# Nanobody mutations against the energy transducer TonB

Target, TonB from Pseudomonadota: METDLQGGGGIGIGGGGAGDERRSWYSRMISRQLEDELKRAKRLQGKDYRVVAQIWFGPTGAVSRVQLDKGTGDVELDEALRQEIMQVTLREVLPGDIPQPVRLRVVSR

Starting nanobody, numbered sequentially along its chain: QVQLQESGGGLVQAGGSLRLSCAASGSTLSIYASTWYRQAPGKQREWVATMFLFGLKGYASSVEGRFTLSRDNAKNTVYLQMNSLKPEDTAVYYCNLADLAGSYWGQGTQVTVSS

The predicted pose of the binder on its target:
């Protein structure tokens, strides 16, 4: 089983923990920014949701694509979530060795 | 083509310090992240620290507070200052520099911390 450090560095890169901790740290950074921005989105205020989103970021750090793993059950809320997430731009640009999409839990409040 | 040269490794007593350097040369100048990894014999490669283009830094919990990233853009060099070294920090340390398309690895530099 070979995994994790995508991007093909040195010889015999084994699977395992290096990718996991870096990804966890990185996902927390993105989640914190996303939470702050979605909390202020008027279309989402008062709404109750818990979804997992796959998010792609472009070369400027702006979100380029969003896909919900499973919707909320409310088509209009799902579209509002996608549209609000599409407005996000990261404070840092994702380098090419960070796997995309980034998969995050998106929870109200 | 980008080439990386790590340096600064060596033998040091526990509690000591080392500064690792990762110098980049070649054609790339758009580095979006600089990452250090380490690998001890028989163990999985472990993330140590990452610095992003605009200066956001992340550290593995095992090194936070003891290791510090910095860079000198004029020399295309990234540094890892390692303080309060422990025997558990013994490993080959690898530099990885990433642009938008992928990343480049160095050959590694050995750090050995004796008790």
């Amino acid at each position: 089983m070979e995994t994790d450090l995508q991007g093909g560095g040195g010889i015999g890169i084994g699977g395992g923990g290096a990718g996991d901790e870096r990804r966890s740290w990185y996902s927390r950074m993105i989640s914190r920014q996303l939470e702050d921005e979605l909390k202020r989105a008027k279309r989402l205020q008062g709404k109750d949701y818990r979804v997992v989103a796959q998010i792609w970021f472009g070369p400027t750090g702006a979100v380029s694509r969003v896909q919900l793993d499973k919707g909320t059950g409310d088509v209009e809320l799902d579209e509002a979530l996608r549209q609000e997430i599409m407005q996000v731009t990261l404070r840092e640009v994702l380098p090419g060795d960070i796997p995309q999409p980034v998969r995050l839990r998106v929870v109200s409040r | 083509q980008v080439q990386l040269q790590e340096s600064g490794g060596g033998l040091v007593q526990a509690g000591g310090s080392l500064r690792l350097s990762c110098a980049a040369s070649g054609s790339t100048l758009s580095i979006y992240a600089s990452t250090w990894y380490r690998q001890a014999p028989g163990k999985q490669r472990e993330w140590v620290a990452t610095m992003f283009l605009f200066g956001l830094k992340g550290y593995a919990s095992s090194v936070e507070g003891r290791f510090t990233l910095s860079r000198d853009n004029a020399k295309n060099t990234v540094y890892l200052q390692m303080n309060s070294l422990k025997p558990e920090d013994t490993a080959v340390y690898y530099c990885n520099l990433a642009d938008l398309a992928g990343s480049y690895w160095g050959q590694g530099t050995q750090v050995t911390v004796s008790s």

Nothing here is measured: all structures and effects on binding are computed predictions.

## Y32M/F52I/G55K

Q: The binder's Tyr32 (CDR1) touches target Val93 and Pro95. In CDR2, Phe52 packs against target Trp25, Tyr26, Glu92 and Pro95, and the Gly55 backbone hydrogen-bonds to Glu92. What does Y32M/F52I/G55K do?

A: It brings a large predicted loss. The mutant has no reliable pose, and this result cannot separate the three mutations.

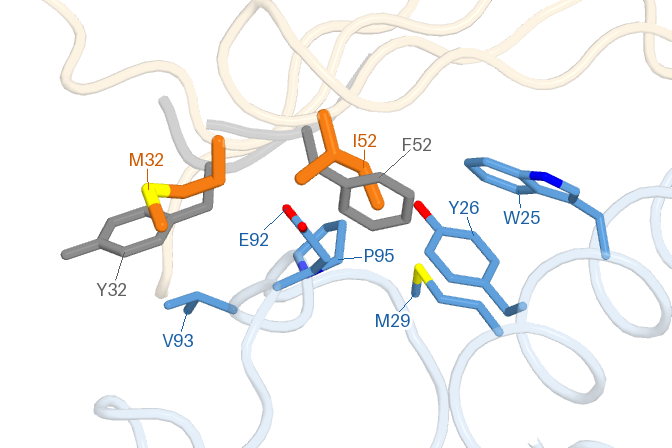
F52I and Y32M near target Trp25, Glu92 and Pro95, with old side chains gray, new ones orange and target residues blue. The close-ups each come from a single predicted structure, whose polar contacts are dashed; some don't hold up in repeat predictions, and the text doesn't count them.

## F52I

Q: What if F52I alone replaces the ring that spans the target's Trp25 helix and Glu92 loop?

A: Predicted binding is much weaker, again without a trustworthy pose. Isoleucine branches next to the backbone and may fit poorly where a flat ring lay.

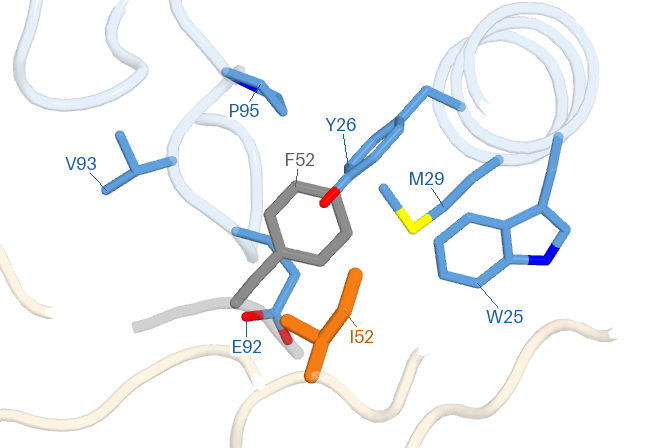
F52I beside target Trp25, Tyr26, Glu92 and Pro95.

## F52L/F54A/G58P

Q: Near Phe52 in CDR2, Phe54 packs and hydrogen-bonds with target Glu92, and Gly58 grazes target Trp25. How does F52L/F54A/G58P fare?

A: It is predicted to bind far worse. Ala54 keeps the Glu92 contacts and Pro58 packs on Trp25, but Leu52 misses Pro95. The pose moves, and the binder's Tyr32 and Trp47 lose packing, possibly because CDR2 is reshaped.

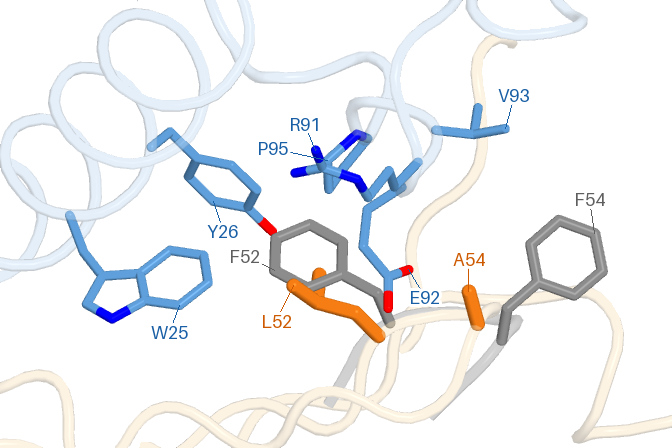
F52L and F54A with target Trp25, Tyr26 and Glu92.

## A33L

Q: Ala33 in CDR1 rests on target Pro95. What follows from A33L?

A: The predicted effect is negative. Leu33 still touches Pro95, but the binder's Tyr32 and Ala98 no longer do, and its Asp99 loses a backbone hydrogen bond to target Gly96. Leucine may push the target loop away.

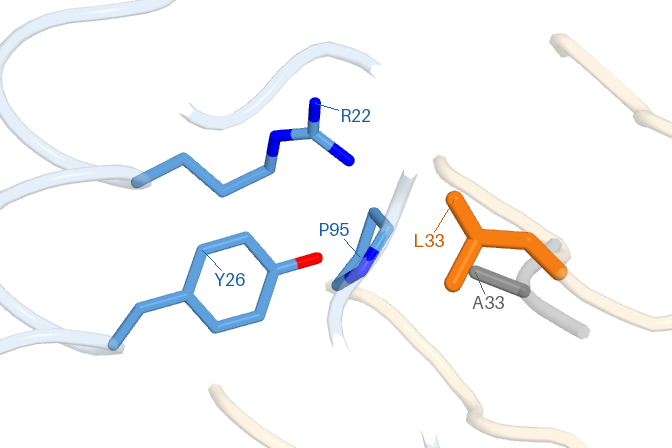
A33L with target Arg22, Tyr26 and Pro95.

## N96Y

Q: Asn96 in CDR3 only brushes target Asp97. How does N96Y compare with the starting design?

A: It is expected to be a weaker binder. Tyr96 packs and hydrogen-bonds with Asp97, but the binder's Tyr32 and Ala98 leave target Pro95, and its Trp47 leaves target Ala18. The new contact seems to cost more than it adds.

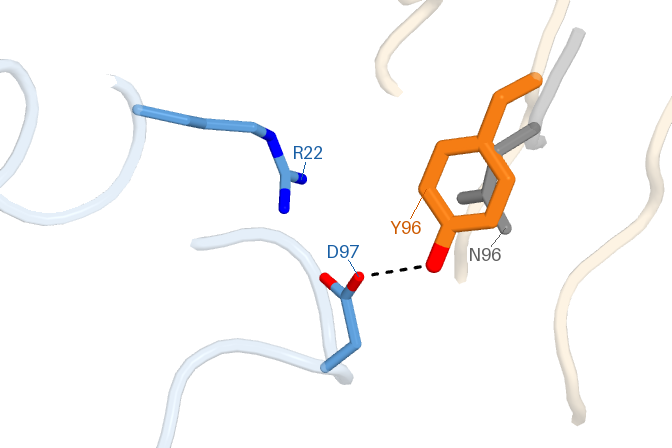
N96Y near target Arg22 and Asp97.

## F52A

Q: What happens when F52A removes the binder's ring from among target Trp25, Tyr26, Glu92 and Pro95?

A: There is a predicted gain, and this becomes the best design so far. Ala52 keeps all those partners but Pro95, and the nanobody repositions. Its Thr35 hydrogen-bonds to target Arg22, Thr50 packs on Trp25 and Leu53 on Val93, though Tyr32 and Ala33 lose contacts. Alanine may leave room for a new fit that isoleucine and leucine do not allow.

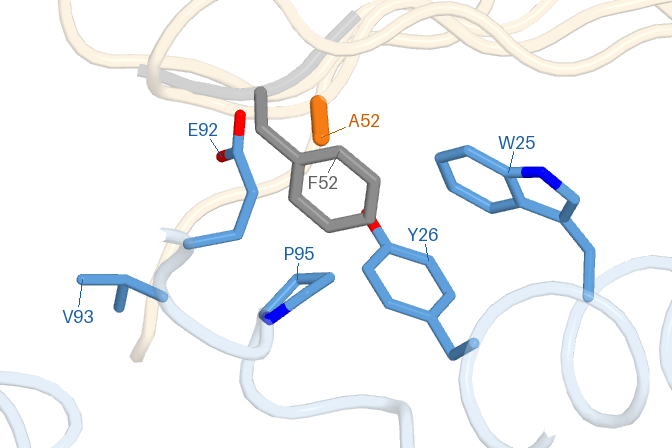
F52A with target Trp25, Tyr26 and Glu92.

## L100F

Q: With Ala52 in place, Leu100 in CDR3 lies against target Pro59. What does L100F change?

A: Predicted binding is about the same, so the mutation is not kept. Phe100 adds packing on target Gly58 and a backbone hydrogen bond to Gly96. The pose shifts, and losses such as the bond from the binder's Thr35 to target Arg22 may offset the new contacts.

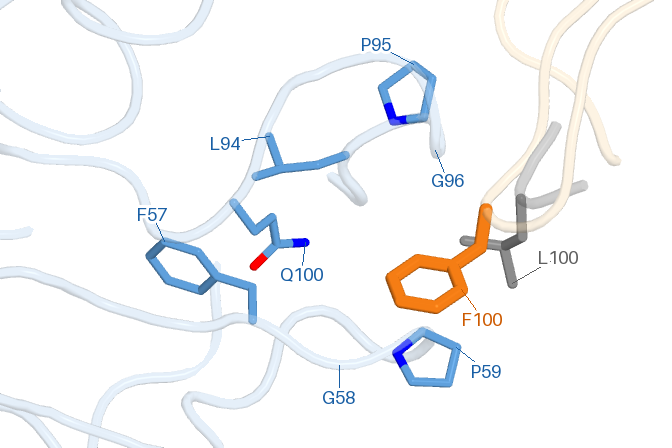
L100F beside target Gly58, Pro59 and Gly96.

## L53R/L100F

Q: Leu53 in CDR2 packs on target Val93 and bonds to Glu92 through its backbone, while Leu100 touches target Pro59. What about L53R/L100F?

A: The pair is predicted to bind better and is carried forward. Arg53 keeps leucine's contacts, Phe100 again reaches target Gly58 and Gly96, and the Thr35 bond survives. Since L100F alone is neutral, Arg53 appears to make the difference, at least alongside Phe100. Its charge may suit the nearby Glu92, though no salt bridge is seen.

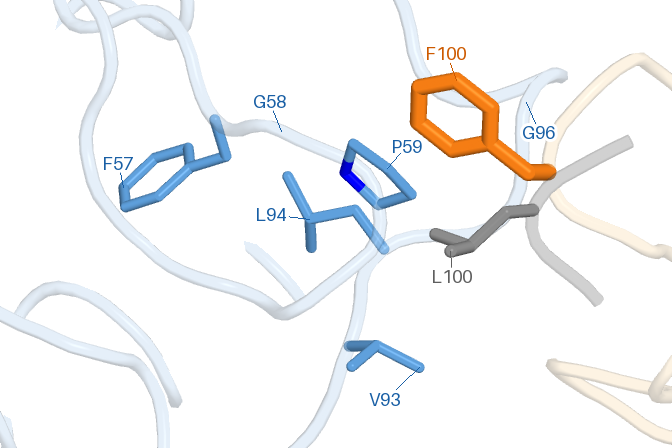
L100F in the double mutant, with target Gly58, Pro59 and Gly96.

## T50W/A98I

Q: Thr50 in CDR2 packs on target Trp25, and Ala98 in CDR3 lightly touches target Arg22, Pro95 and Asp97. What is the effect of T50W/A98I?

A: It is strongly negative in the prediction, with no dependable pose. Both side chains grow, and either could crowd the interface.

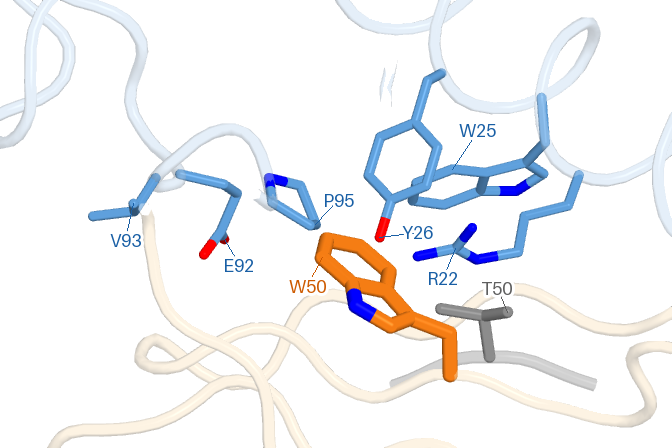
T50W among target Arg22, Trp25 and Tyr26.

## D99T

Q: Asp99 in CDR3 forms a backbone-to-backbone hydrogen bond with target Gly96. Does D99T matter?

A: Predicted binding hardly changes, and Asp99 stays for now. Threonine makes the same bond, which needs no particular side chain.

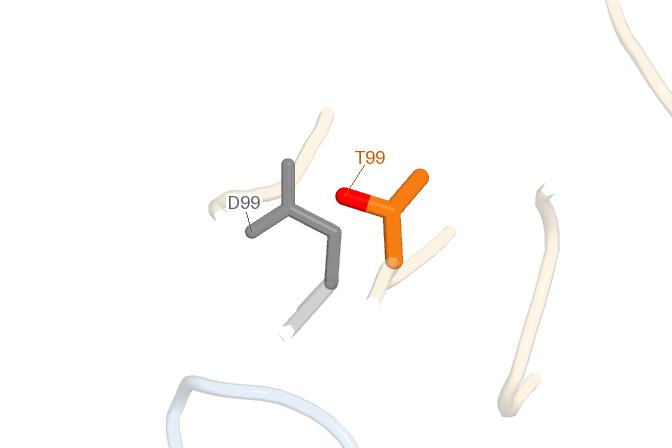
D99T, with no target residue close enough to be drawn.

## Y32F/G58D/F100E

Q: In the best design so far, Tyr32 hydrogen-bonds to the backbone of target Pro59 and packs on Pro59, Val93, Leu94 and Pro95. The binder's Gly58 grazes target Trp25, and Phe100 contacts target Gly58, Pro59 and Gly96. How does Y32F/G58D/F100E do?

A: The predicted loss is large, and no convincing pose emerges. Removing the tyrosine hydroxyl or placing acids by nonpolar surfaces could each contribute.

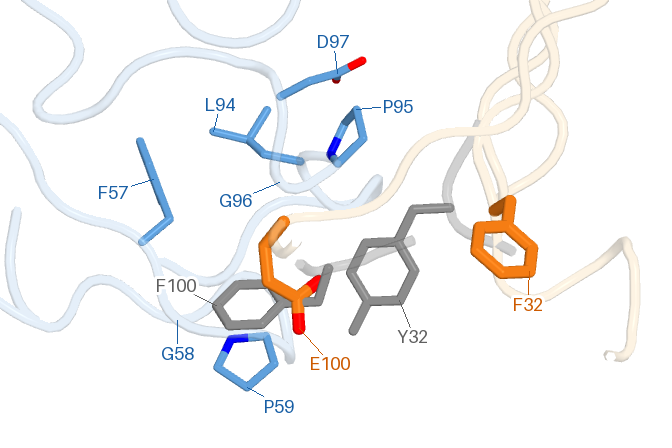
F100E and Y32F, laid onto the earlier design's pose, near target Pro59, Leu94 and Pro95.

## Y32M/K57L/D99H

Q: Tyr32 bridges target Pro59 and the Val93 loop, Lys57 in CDR2 skims target Trp25, and Asp99 bonds to target Gly96. What comes of Y32M/K57L/D99H?

A: The mutant is predicted to bind worse. Leu57 and His99 behave like the residues they replace, but Met32 keeps only Val93. The lost tyrosine contacts are the likeliest cause, though this is not isolated.

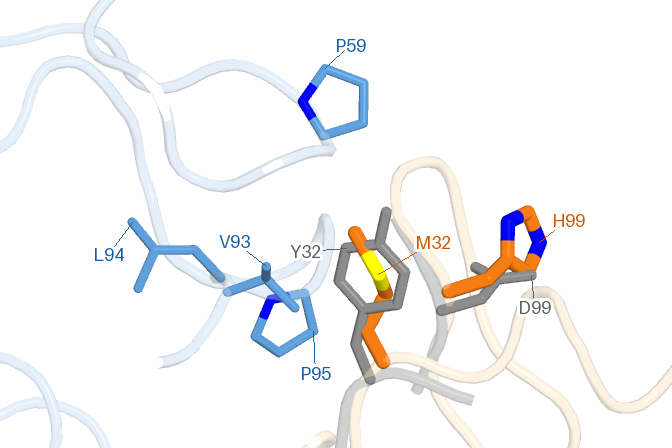
Y32M and D99H, with target Pro59, Val93 and Pro95.

## Y32R/G58P

Q: What if Y32R/G58P replaces that bridging tyrosine and the binder glycine at the edge of target Trp25?

A: A much weaker binder is expected. Arg32 hydrogen-bonds to the backbone of target Pro59 and Leu94, and Pro58 packs on Trp25. However, the binder's Trp47 and Thr50 lose Trp25, and Phe100 loses target Gly58. Both G58P mutants cost Trp47 this contact, which casts suspicion on the proline.

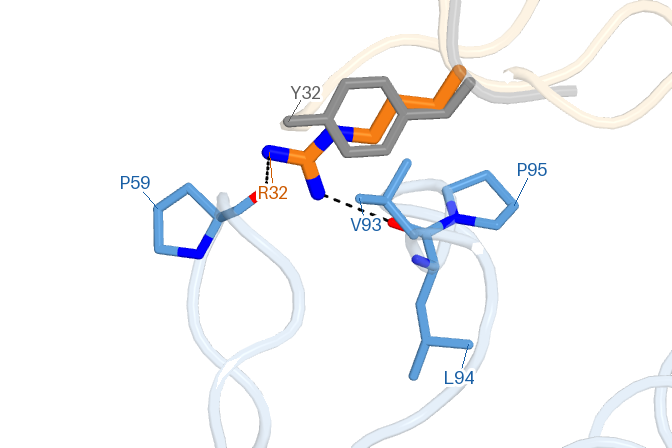
Y32R with target Pro59, Val93, Leu94 and Pro95.

## A33I/F54L/D99T

Q: The binder's Ala33 touches target Pro95, Phe54 packs and bonds with target Glu92, and Asp99 bonds to target Gly96. How does A33I/F54L/D99T compare?

A: Predicted binding is stronger, and all three mutations are kept. Ile33 covers target Val93, Leu94 and Pro95, Leu54 adds Arg91, and in the shifted pose the binder's Tyr37 hydrogen-bonds to target Arg22. D99T alone is neutral, so wider packing at 33 or 54 is the probable source. The contrast with A33L may reflect isoleucine's shape or the room left by F52A.

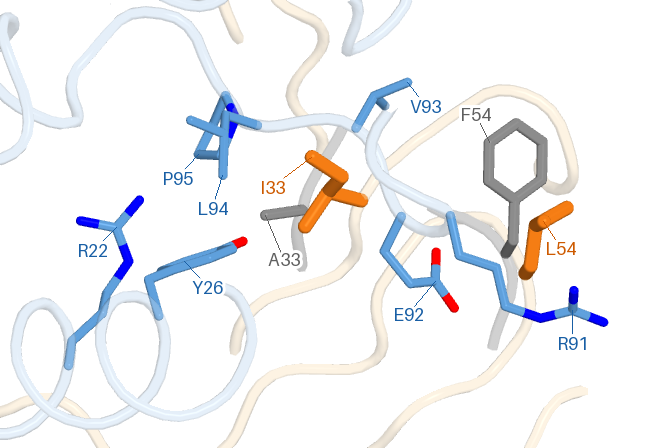
A33I and F54L along target Arg91, Glu92, Val93, Leu94 and Pro95.

## R53Y/L56E/F100H

Q: In CDR2, Arg53 contacts target Glu92 and Val93, while Leu56 packs on target Trp25, Met29 and Glu92 and bonds to Glu92. Phe100 meets target Gly58, Pro59 and Gly96. What does R53Y/L56E/F100H yield?

A: The result is a predicted loss. Tyr53 keeps arginine's contacts. Glu56 forms a salt bridge with target Arg32 but leaves Glu92, perhaps repelled by its charge. His100 trades target Gly58 for a hydrogen bond to the Leu94 backbone. The binder's Gly55 and Thr99 lose backbone bonds, which the new polar contacts apparently cannot make up for.

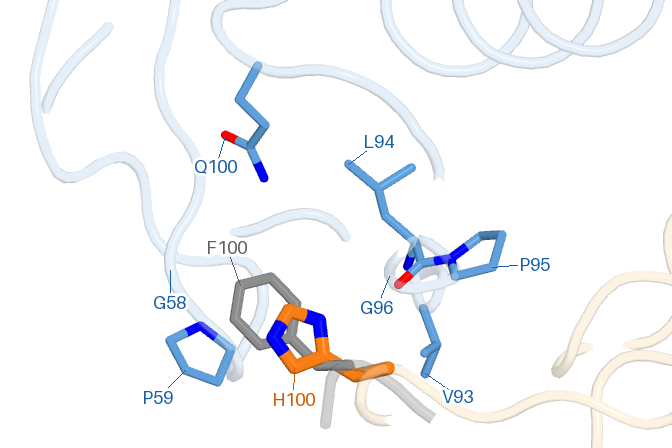
F100H near target Gly58, Pro59, Leu94 and Gly96.

## G55P/K57I/F100K

Q: The binder's Gly55 bonds to target Glu92, Lys57 skims target Trp25, and Phe100 lies on target Gly58 and Pro59. What is the outcome of G55P/K57I/F100K?

A: It is predicted to bind much worse and has no credible pose. Proline lacks a backbone NH and may disrupt the loop around Glu92, while lysine may suit the Pro59 surface poorly. Neither is tested alone.

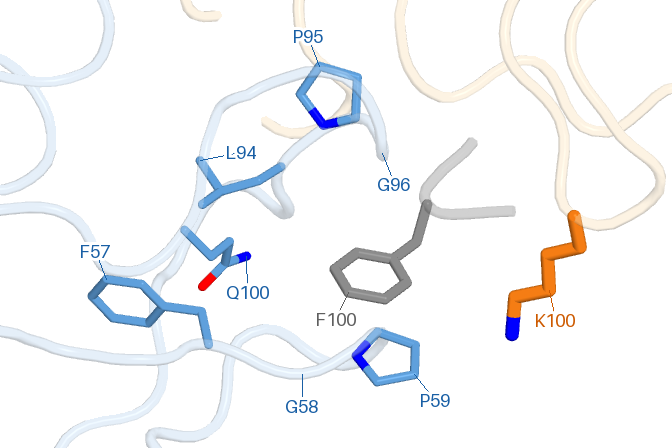
F100K, laid onto the earlier design's pose, near target Gly58, Pro59 and Gly96.

## The final design

The best design overall carries A33I/F52A/L53R/F54L/D99T/L100F. It is predicted to bind far better than the start, with a confidently modelled interface.

Final sequence: QVQLQESGGGLVQAGGSLRLSCAASGSTLSIYISTWYRQAPGKQREWVATMARLGLKGYASSVEGRFTLSRDNAKNTVYLQMNSLKPEDTAVYYCNLATFAGSYWGQGTQVTVSS

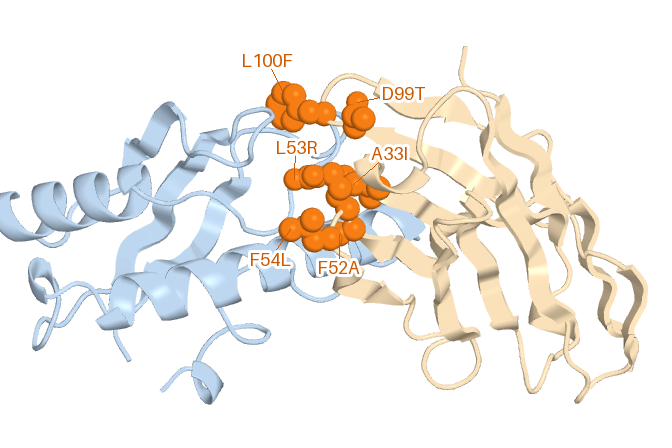
The final complex, with the target pale blue, the binder pale orange and side chains that differ from the start as orange spheres.

## What TonB wants from a binder

The predictions favor a CDR2 whose backbone, from 53 to 56, hydrogen-bonds to target Glu92. The preferred loop has a small alanine at 52, arginine at 53, glycine at 55 and nonpolar leucines at 54 and 56. Against the target helix, the binder's Trp47, Thr50 and Leu56 pack on Trp25, while Tyr37 and Ser61 bond to Arg22 and Glu21.

The target's Val93 to Pro95 stretch and Pro59 are best met by hydrophobic side chains, here Ile33 and Phe100. Binder positions 99 and 100 bond to target Gly96 through their backbone, and 99 takes aspartate or threonine equally well.

The predictions disfavor Ile52 and, in the starting design, Leu33 and Tyr96. With less certainty, because these come only in combinations, they also disfavor replacing Tyr32, enlarging 50 and 98, proline at 55 or 58, and charges at 56 or 100. An added hydrogen bond or salt bridge is no sign of a predicted gain when existing packing and backbone bonds are lost with it.